User: The target is molybdopterin synthase sulfur carrier subunit.

Target sequence: MNIKTLFFATCRDIVGEREVSLEMAEGTTVRDLIELISSENPSFRSMEASLMVSVNQKYVDRMEVLNDGDEVAFIPPVSGG

Starting minibinder: MSYLERLRLYLTQIRTLVKAGDFEAARRIYRFAERLFKKIEERAEEEGLDEDDEREIRIIRNIFEQLISQ

Backbone model:
């Protein structure tokens, strides 16, 4: 299944892309997607616990199961303030 | 600080307050966010807004609404 992933702010800086299309196994969760991105981008792992995640513009938790054509967005927390 | 950076700050603050059970404080922050959304809409009508920024703002608004509806 194909997942469109959107990266904003610090997430975009770390990944180097505004959006990426990923092919994922059926039954993949948001947690699984985060693990894949973190394995390829070690700096992403340091913020993963604090990310806010949307699927098709709906705020979801890590257990949300993804479907073909889903749009997943990662909004990082603002630190320092 | 850009309008988008301020929206992200408000979002972080509201999530923290909601997790702490302080819904009254979260709603106070949301009222500031609402005013900021109106300012962004006014500027977008006058100057236009980058499509990536529009998409992020829409996502942020939806997250705000879900967080404070509890």
């Amino acid at each position: 299944m194909n997942i469109k992933t959107l990266f904003f702010a610090t997430c975009r800086d770390i990944v180097g892309e505004r959006e990426v299309s990923l092919e994922m196994a059926e039954g993949t969760t948001v947690r699984d997607l985060i693990e894949l991105i973190s394995s390829e981008n070690p700096s992403f792992r340091s913020m993963e616990a604090s990310l806010m995640v949307s699927v098709n513009q709906k705020y979801v938790d890590r257990m949300e199961v993804l479907n073909d054509g889903d749009e997943v967005a990662f909004i990082p927390p603002v630190s320092g303030g | 600080m850009s309008y988008l950076e301020r929206l992200r700050l408000y979002l972080t603050q509201i999530r923290t307050l909601v997790k702490a059970g302080d819904f009254e404080a979260a709603r106070r922050i949301y009222r500031f966010a609402e005013r900021l959304f109106k300012k962004i809409e006014e500027r977008a009508e006058e100057e236009g807004l980058d499509e990536d920024d529009e998409r992020e703002i829409r996502i942020i608004r939806n997250i705000f609404e879900q967080l404070i509806s509890q």

Reply: All structures and binding effects here are predicted by computation rather than measured.

User: With the starting binder as the reference, what does isoleucine 63 to valine do?

Reply: Ile63, in helix 3, rests against target Tyr59. Predicted binding is about the same. Valine touches target Met52 instead, apparently trading one hydrophobic contact for another.

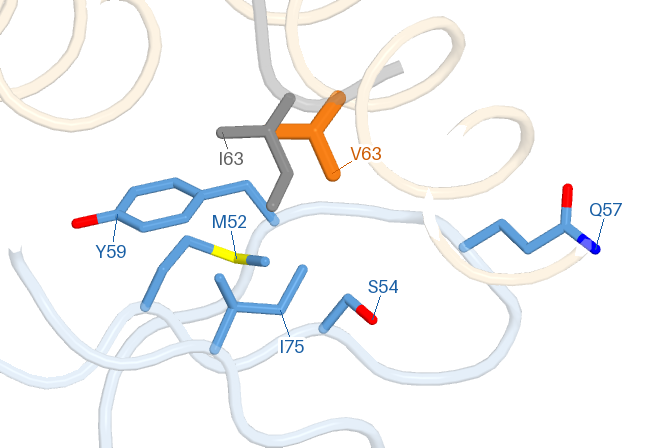
Isoleucine 63 (gray) to valine (orange), with target residues including Met52 and Tyr59 in blue. These views use one predicted model apiece and draw its polar contacts as dashes; some don't hold up in repeat predictions, and the text doesn't count them.

User: What about leucine 11 to methionine, aspartate 50 to glutamate and glutamine 66 to glutamate?

Reply: Leu11 in helix 1 touches target Met52, loop residue Asp50 has no steady partner, and Gln66 in helix 3 meets target Lys58 and Tyr59. This design underperforms in silico. Met11 adds target Ile75, but Glu66 loses Lys58 and a hydrogen bond to Tyr59's backbone, which may outweigh that gain.

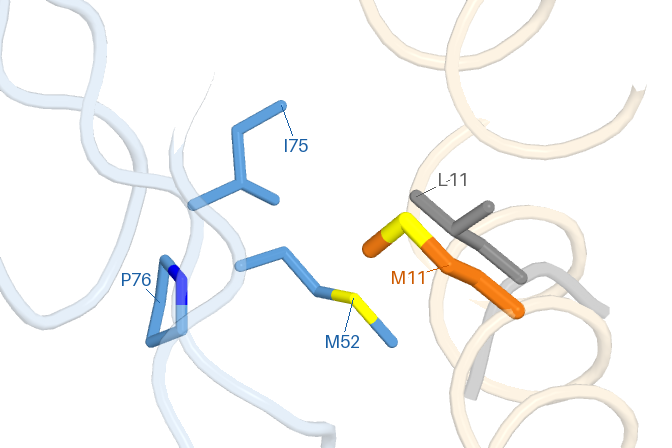
Leucine 11 to methionine, beside target Met52 and Ile75.

User: And arginine 15 to isoleucine, glutamate 56 to tryptophan and leucine 67 to tyrosine?

Reply: Arg15 in helix 1 touches target Met52 and hydrogen-bonds to Ser50's backbone; in helix 3, Glu56 meets target Phe8 and Leu67 meets Tyr59. The design is predicted to bind worse. No reliable pose emerges, leaving the cause unclear.

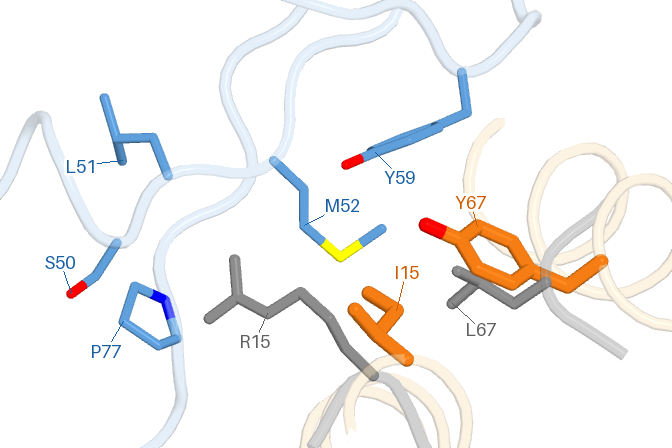
Arginine 15 to isoleucine and leucine 67 to tyrosine, near target Met52 and Tyr59.

User: Arginine 8 to isoleucine, isoleucine 59 to histidine and glutamine 66 to methionine?

Reply: Arg8 in helix 1 touches target Ala9, Ile59 in helix 3 lies against target Phe8 and Ile75, and Gln66 bonds to target Tyr59. The combination underperforms in silico, with uncertain placement. Polar histidine may suit that hydrophobic patch poorly.

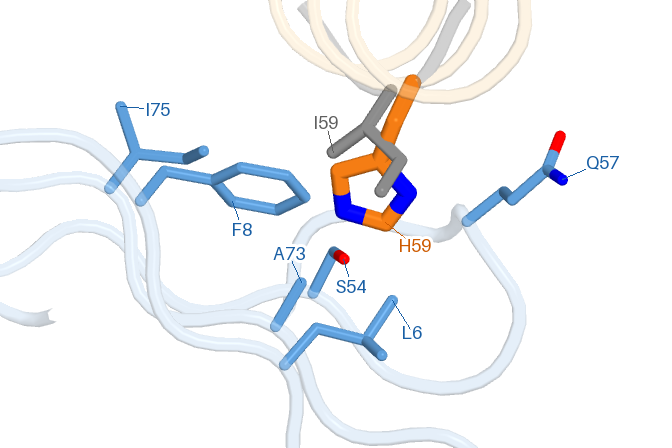
Isoleucine 59 to histidine, overlaid on the reference pose near target Phe8 and Ile75.

User: How about leucine 9 to proline, arginine 55 to glutamate and leucine 67 to glutamate?

Reply: Leu9 in helix 1 touches target Val78, Arg55 in helix 3 forms a salt bridge with target Glu19, and Leu67 meets target Tyr59. Predicted binding is far worse, without a dependable pose. Proline could disrupt the helix, and Glu55 could repel target Glu19.

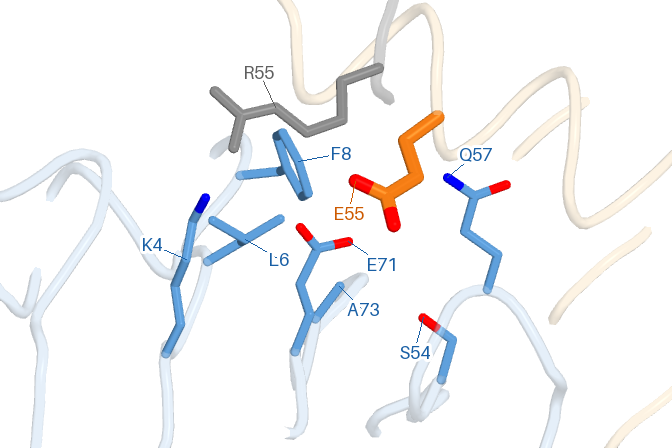
Arginine 55 to glutamate, overlaid on the reference pose near target Lys4, Leu6 and Glu71.

User: Arginine 8 to tryptophan, leucine 9 to tryptophan and asparagine 62 to leucine?

Reply: The first two touch target Ala9 and Val78, while Asn62 in helix 3 hydrogen-bonds to target Gln57. This design underperforms heavily in silico and cannot be placed confidently. Two adjacent tryptophans may crowd the interface.

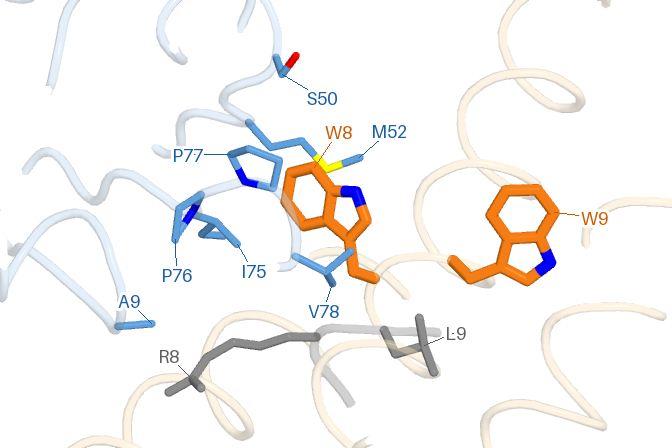
Arginine 8 and leucine 9 to tryptophan, near target Ala9 and Val78.

User: What does leucine 9 to valine do alone?

Reply: Leu9 leans on target Val78. The prediction is essentially unchanged. Valine keeps that contact, so a shorter side chain seems sufficient.

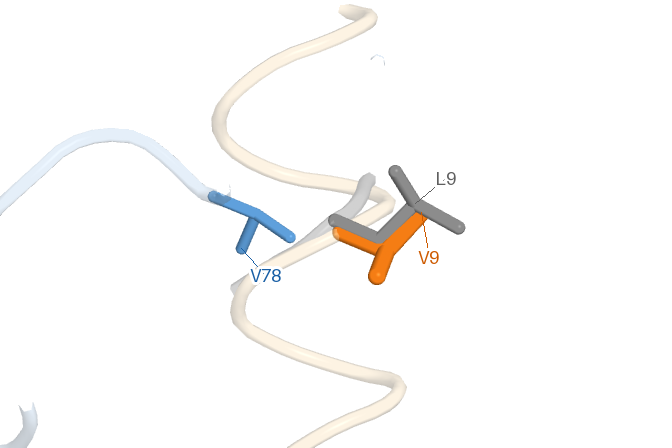
Leucine 9 to valine, beside target Val78.

User: Arginine 8 to methionine, aspartate 52 to tyrosine and asparagine 62 to leucine?

Reply: Arg8 touches target Ala9, Asp52 in helix 3 pairs with target Arg18, and Asn62 bonds to target Gln57. The design roughly matches the reference in silico. Met8 spreads across target Phe8, Ala9, Pro76 and Val78, and salt bridges form elsewhere, perhaps offsetting the lost Arg18 bridge and Gln57 hydrogen bonds.

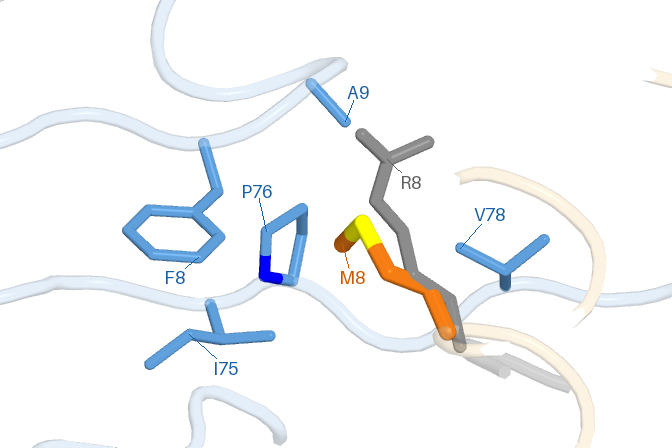
Arginine 8 to methionine, among target Phe8, Ala9, Pro76 and Val78.

User: And threonine 12 to serine, arginine 15 to glutamate and arginine 61 to lysine?

Reply: In helix 1, Thr12 and Arg15 hydrogen-bond to the target backbone at Val78 and Ser50; Arg61 in helix 3 has no steady partner. Predicted binding holds level. Ser12 loses contact, while Glu15 bonds to target Tyr59, possibly compensating.

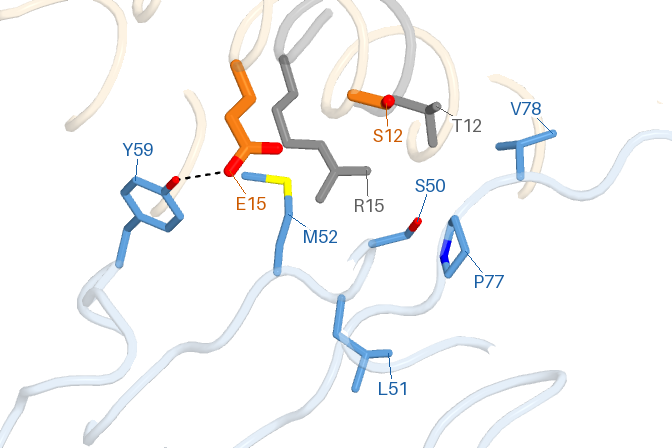
Arginine 15 to glutamate and threonine 12 to serine, near target Tyr59 and Val78.

User: What about arginine 55 to tyrosine?

Reply: Arg55 touches target Leu6 and pairs with Glu19, but sits near the target's positive Lys4. The design performs about equally in silico. Tyrosine keeps Leu6 and hydrogen-bonds to target Gln57 and Glu71, seemingly an even exchange.

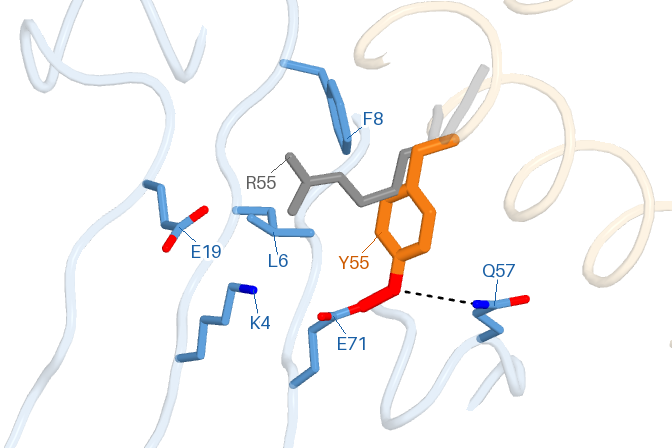
Arginine 55 to tyrosine, with target Leu6, Glu19, Gln57 and Glu71.

User: Arginine 8 to lysine, leucine 9 to lysine and glutamate 56 to isoleucine?

Reply: The originals touch target Ala9, Val78 and Phe8, respectively. This design is predicted to bind worse, and its pose is too uncertain to explain why.

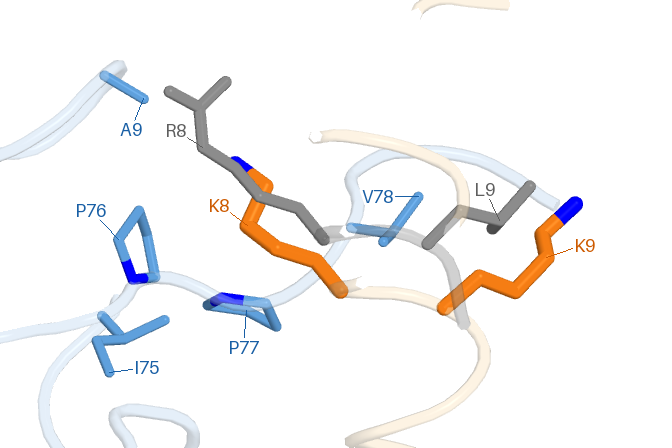
Arginine 8 and leucine 9 to lysine, near target Ala9 and Val78.

User: Aspartate 52 to methionine, arginine 58 to proline and isoleucine 59 to arginine?

Reply: Along helix 3, Asp52 pairs with target Arg18, Arg58 touches target Gln57, and Ile59 meets target Phe8 and Ile75. Predicted binding is far worse, with no trustworthy pose. Proline may distort the helix, while Arg59 would bring charge to a hydrophobic patch.

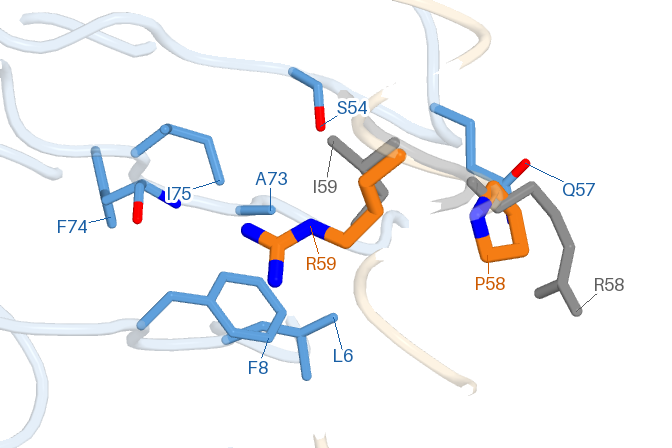
Isoleucine 59 to arginine and arginine 58 to proline, overlaid on the reference pose near target Phe8, Gln57 and Ile75.

User: How does leucine 9 to serine fare?

Reply: Leu9's partner is target Val78. Predicted binding hardly moves. Serine still touches Val78, suggesting that hydrophobic bulk matters little here.

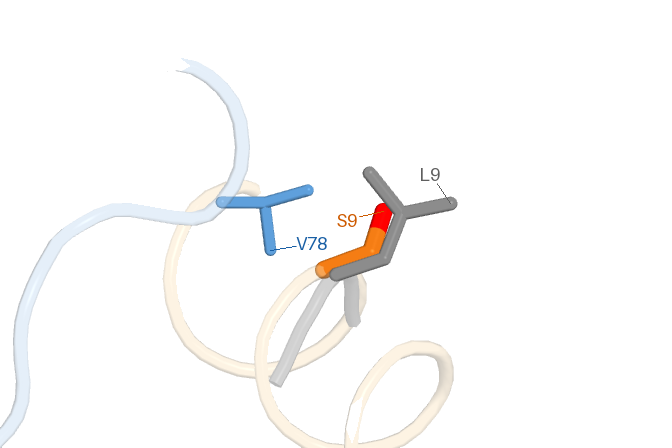
Leucine 9 to serine, beside target Val78.

User: And asparagine 62 to aspartate?

Reply: Asn62 hydrogen-bonds to both the backbone and side chain of target Gln57. The substitution underperforms in silico. Aspartate only grazes Gln57. Since leucine also loses those bonds in a design that holds level, the negative charge may be the greater problem.

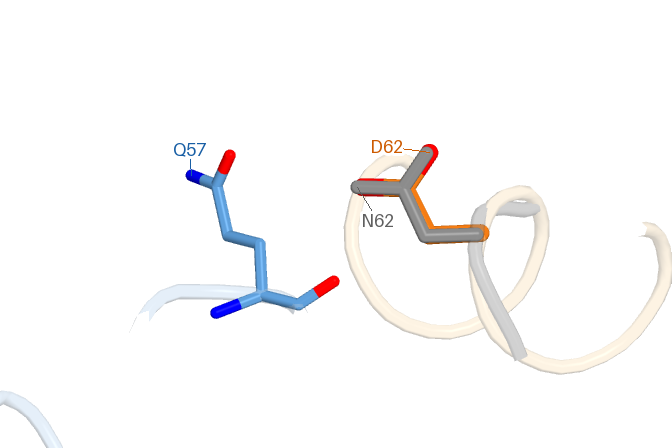
Asparagine 62 to aspartate, beside target Gln57.

User: What about threonine 12 to phenylalanine?

Reply: Thr12 hydrogen-bonds to the backbone of target Val78. This design is predicted to bind far better and becomes the reference. The ring nestles against target Met52, Ile75, Pro76 and Pro77. Covering that hydrophobic surface probably outweighs the lost hydrogen bonds to target Val78 and Ser50.

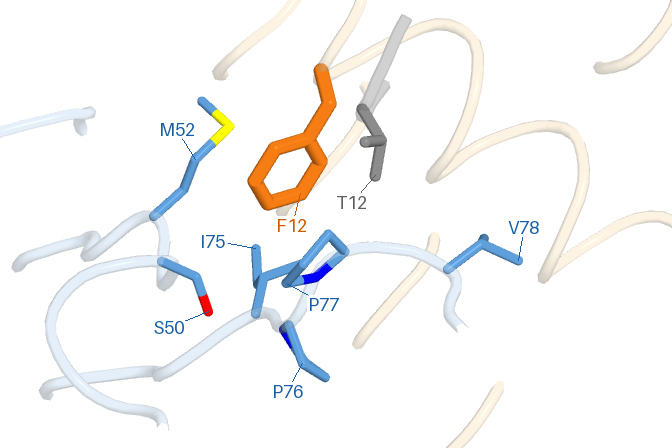
Threonine 12 to phenylalanine, among target Met52, Ile75, Pro76 and Pro77.

User: From there, phenylalanine 12 to lysine, lysine 19 to arginine and asparagine 62 to serine?

Reply: Phe12 covers that hydrophobic surface, Lys19 in helix 1 has no steady partner, and Asn62 bonds to target Gln57. The design greatly underperforms in silico. Lys12 only brushes target Ser79, Arg19 grazes target Tyr59, and Ser62 bonds to Gln57's backbone. Losing the ring is the likeliest cause, though it is not isolated.

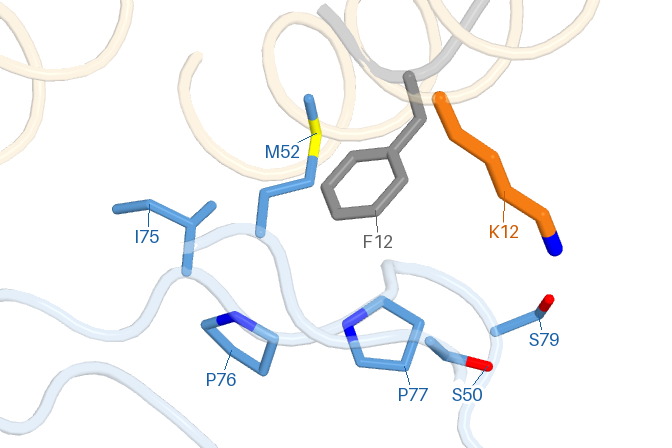
Phenylalanine 12 to lysine, near target Met52, Ile75 and Ser79.

User: Tyrosine 3 to asparagine, phenylalanine 37 to leucine and asparagine 62 to lysine?

Reply: Tyr3 in helix 1 and Phe37 in helix 2 lack steady target contacts, while Asn62 bonds to target Gln57. This design outperforms the reference in silico and replaces it. Lys62 touches Gln57 without the hydrogen bond, and the other two remain out of contact. The contacts do not explain the gain, and no single substitution can take credit.

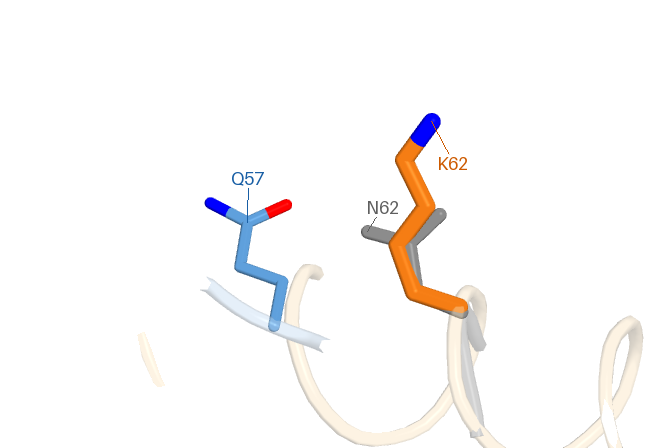
Asparagine 62 to lysine, beside target Gln57.

User: Which design is best overall, and what does this target want?

Reply: The best carries threonine 12 to phenylalanine, tyrosine 3 to asparagine, phenylalanine 37 to leucine and asparagine 62 to lysine. It is predicted to bind far better than the start, with a confidently modelled interface.

Its sequence: MSNLERLRLYLFQIRTLVKAGDFEAARRIYRFAERLLKKIEERAEEEGLDEDDEREIRIIRKIFEQLISQ

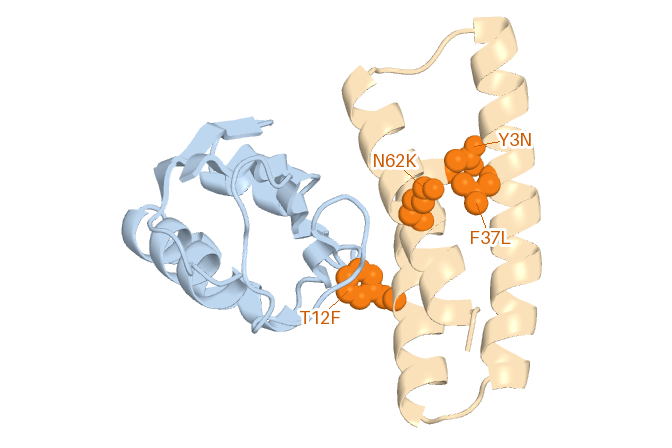
The final complex, with the target pale blue, the binder pale orange and substituted side chains as orange spheres.

Above all, the predictions favor phenylalanine at binder position 12, against target Met52, Ile75, Pro76 and Pro77. Hydrophobic residues accompany it: Leu11 on target Met52, Ile59 on target Phe8, and Ile63 and Leu67 on target Tyr59. The best design also keeps Gln66's hydrogen bond to Tyr59 and salt bridges from Asp52 and Arg55 to target Arg18 and Glu19, although both bridges appear exchangeable. Position 9 tolerates smaller residues, and position 62 accepts asparagine or lysine.

The predictions disfavor aspartate at binder position 62. Less certainly, because these substitutions come in combinations, they argue against proline within the helices, lysine at 12, polar or charged residues at 59, and paired tryptophans at 8 and 9.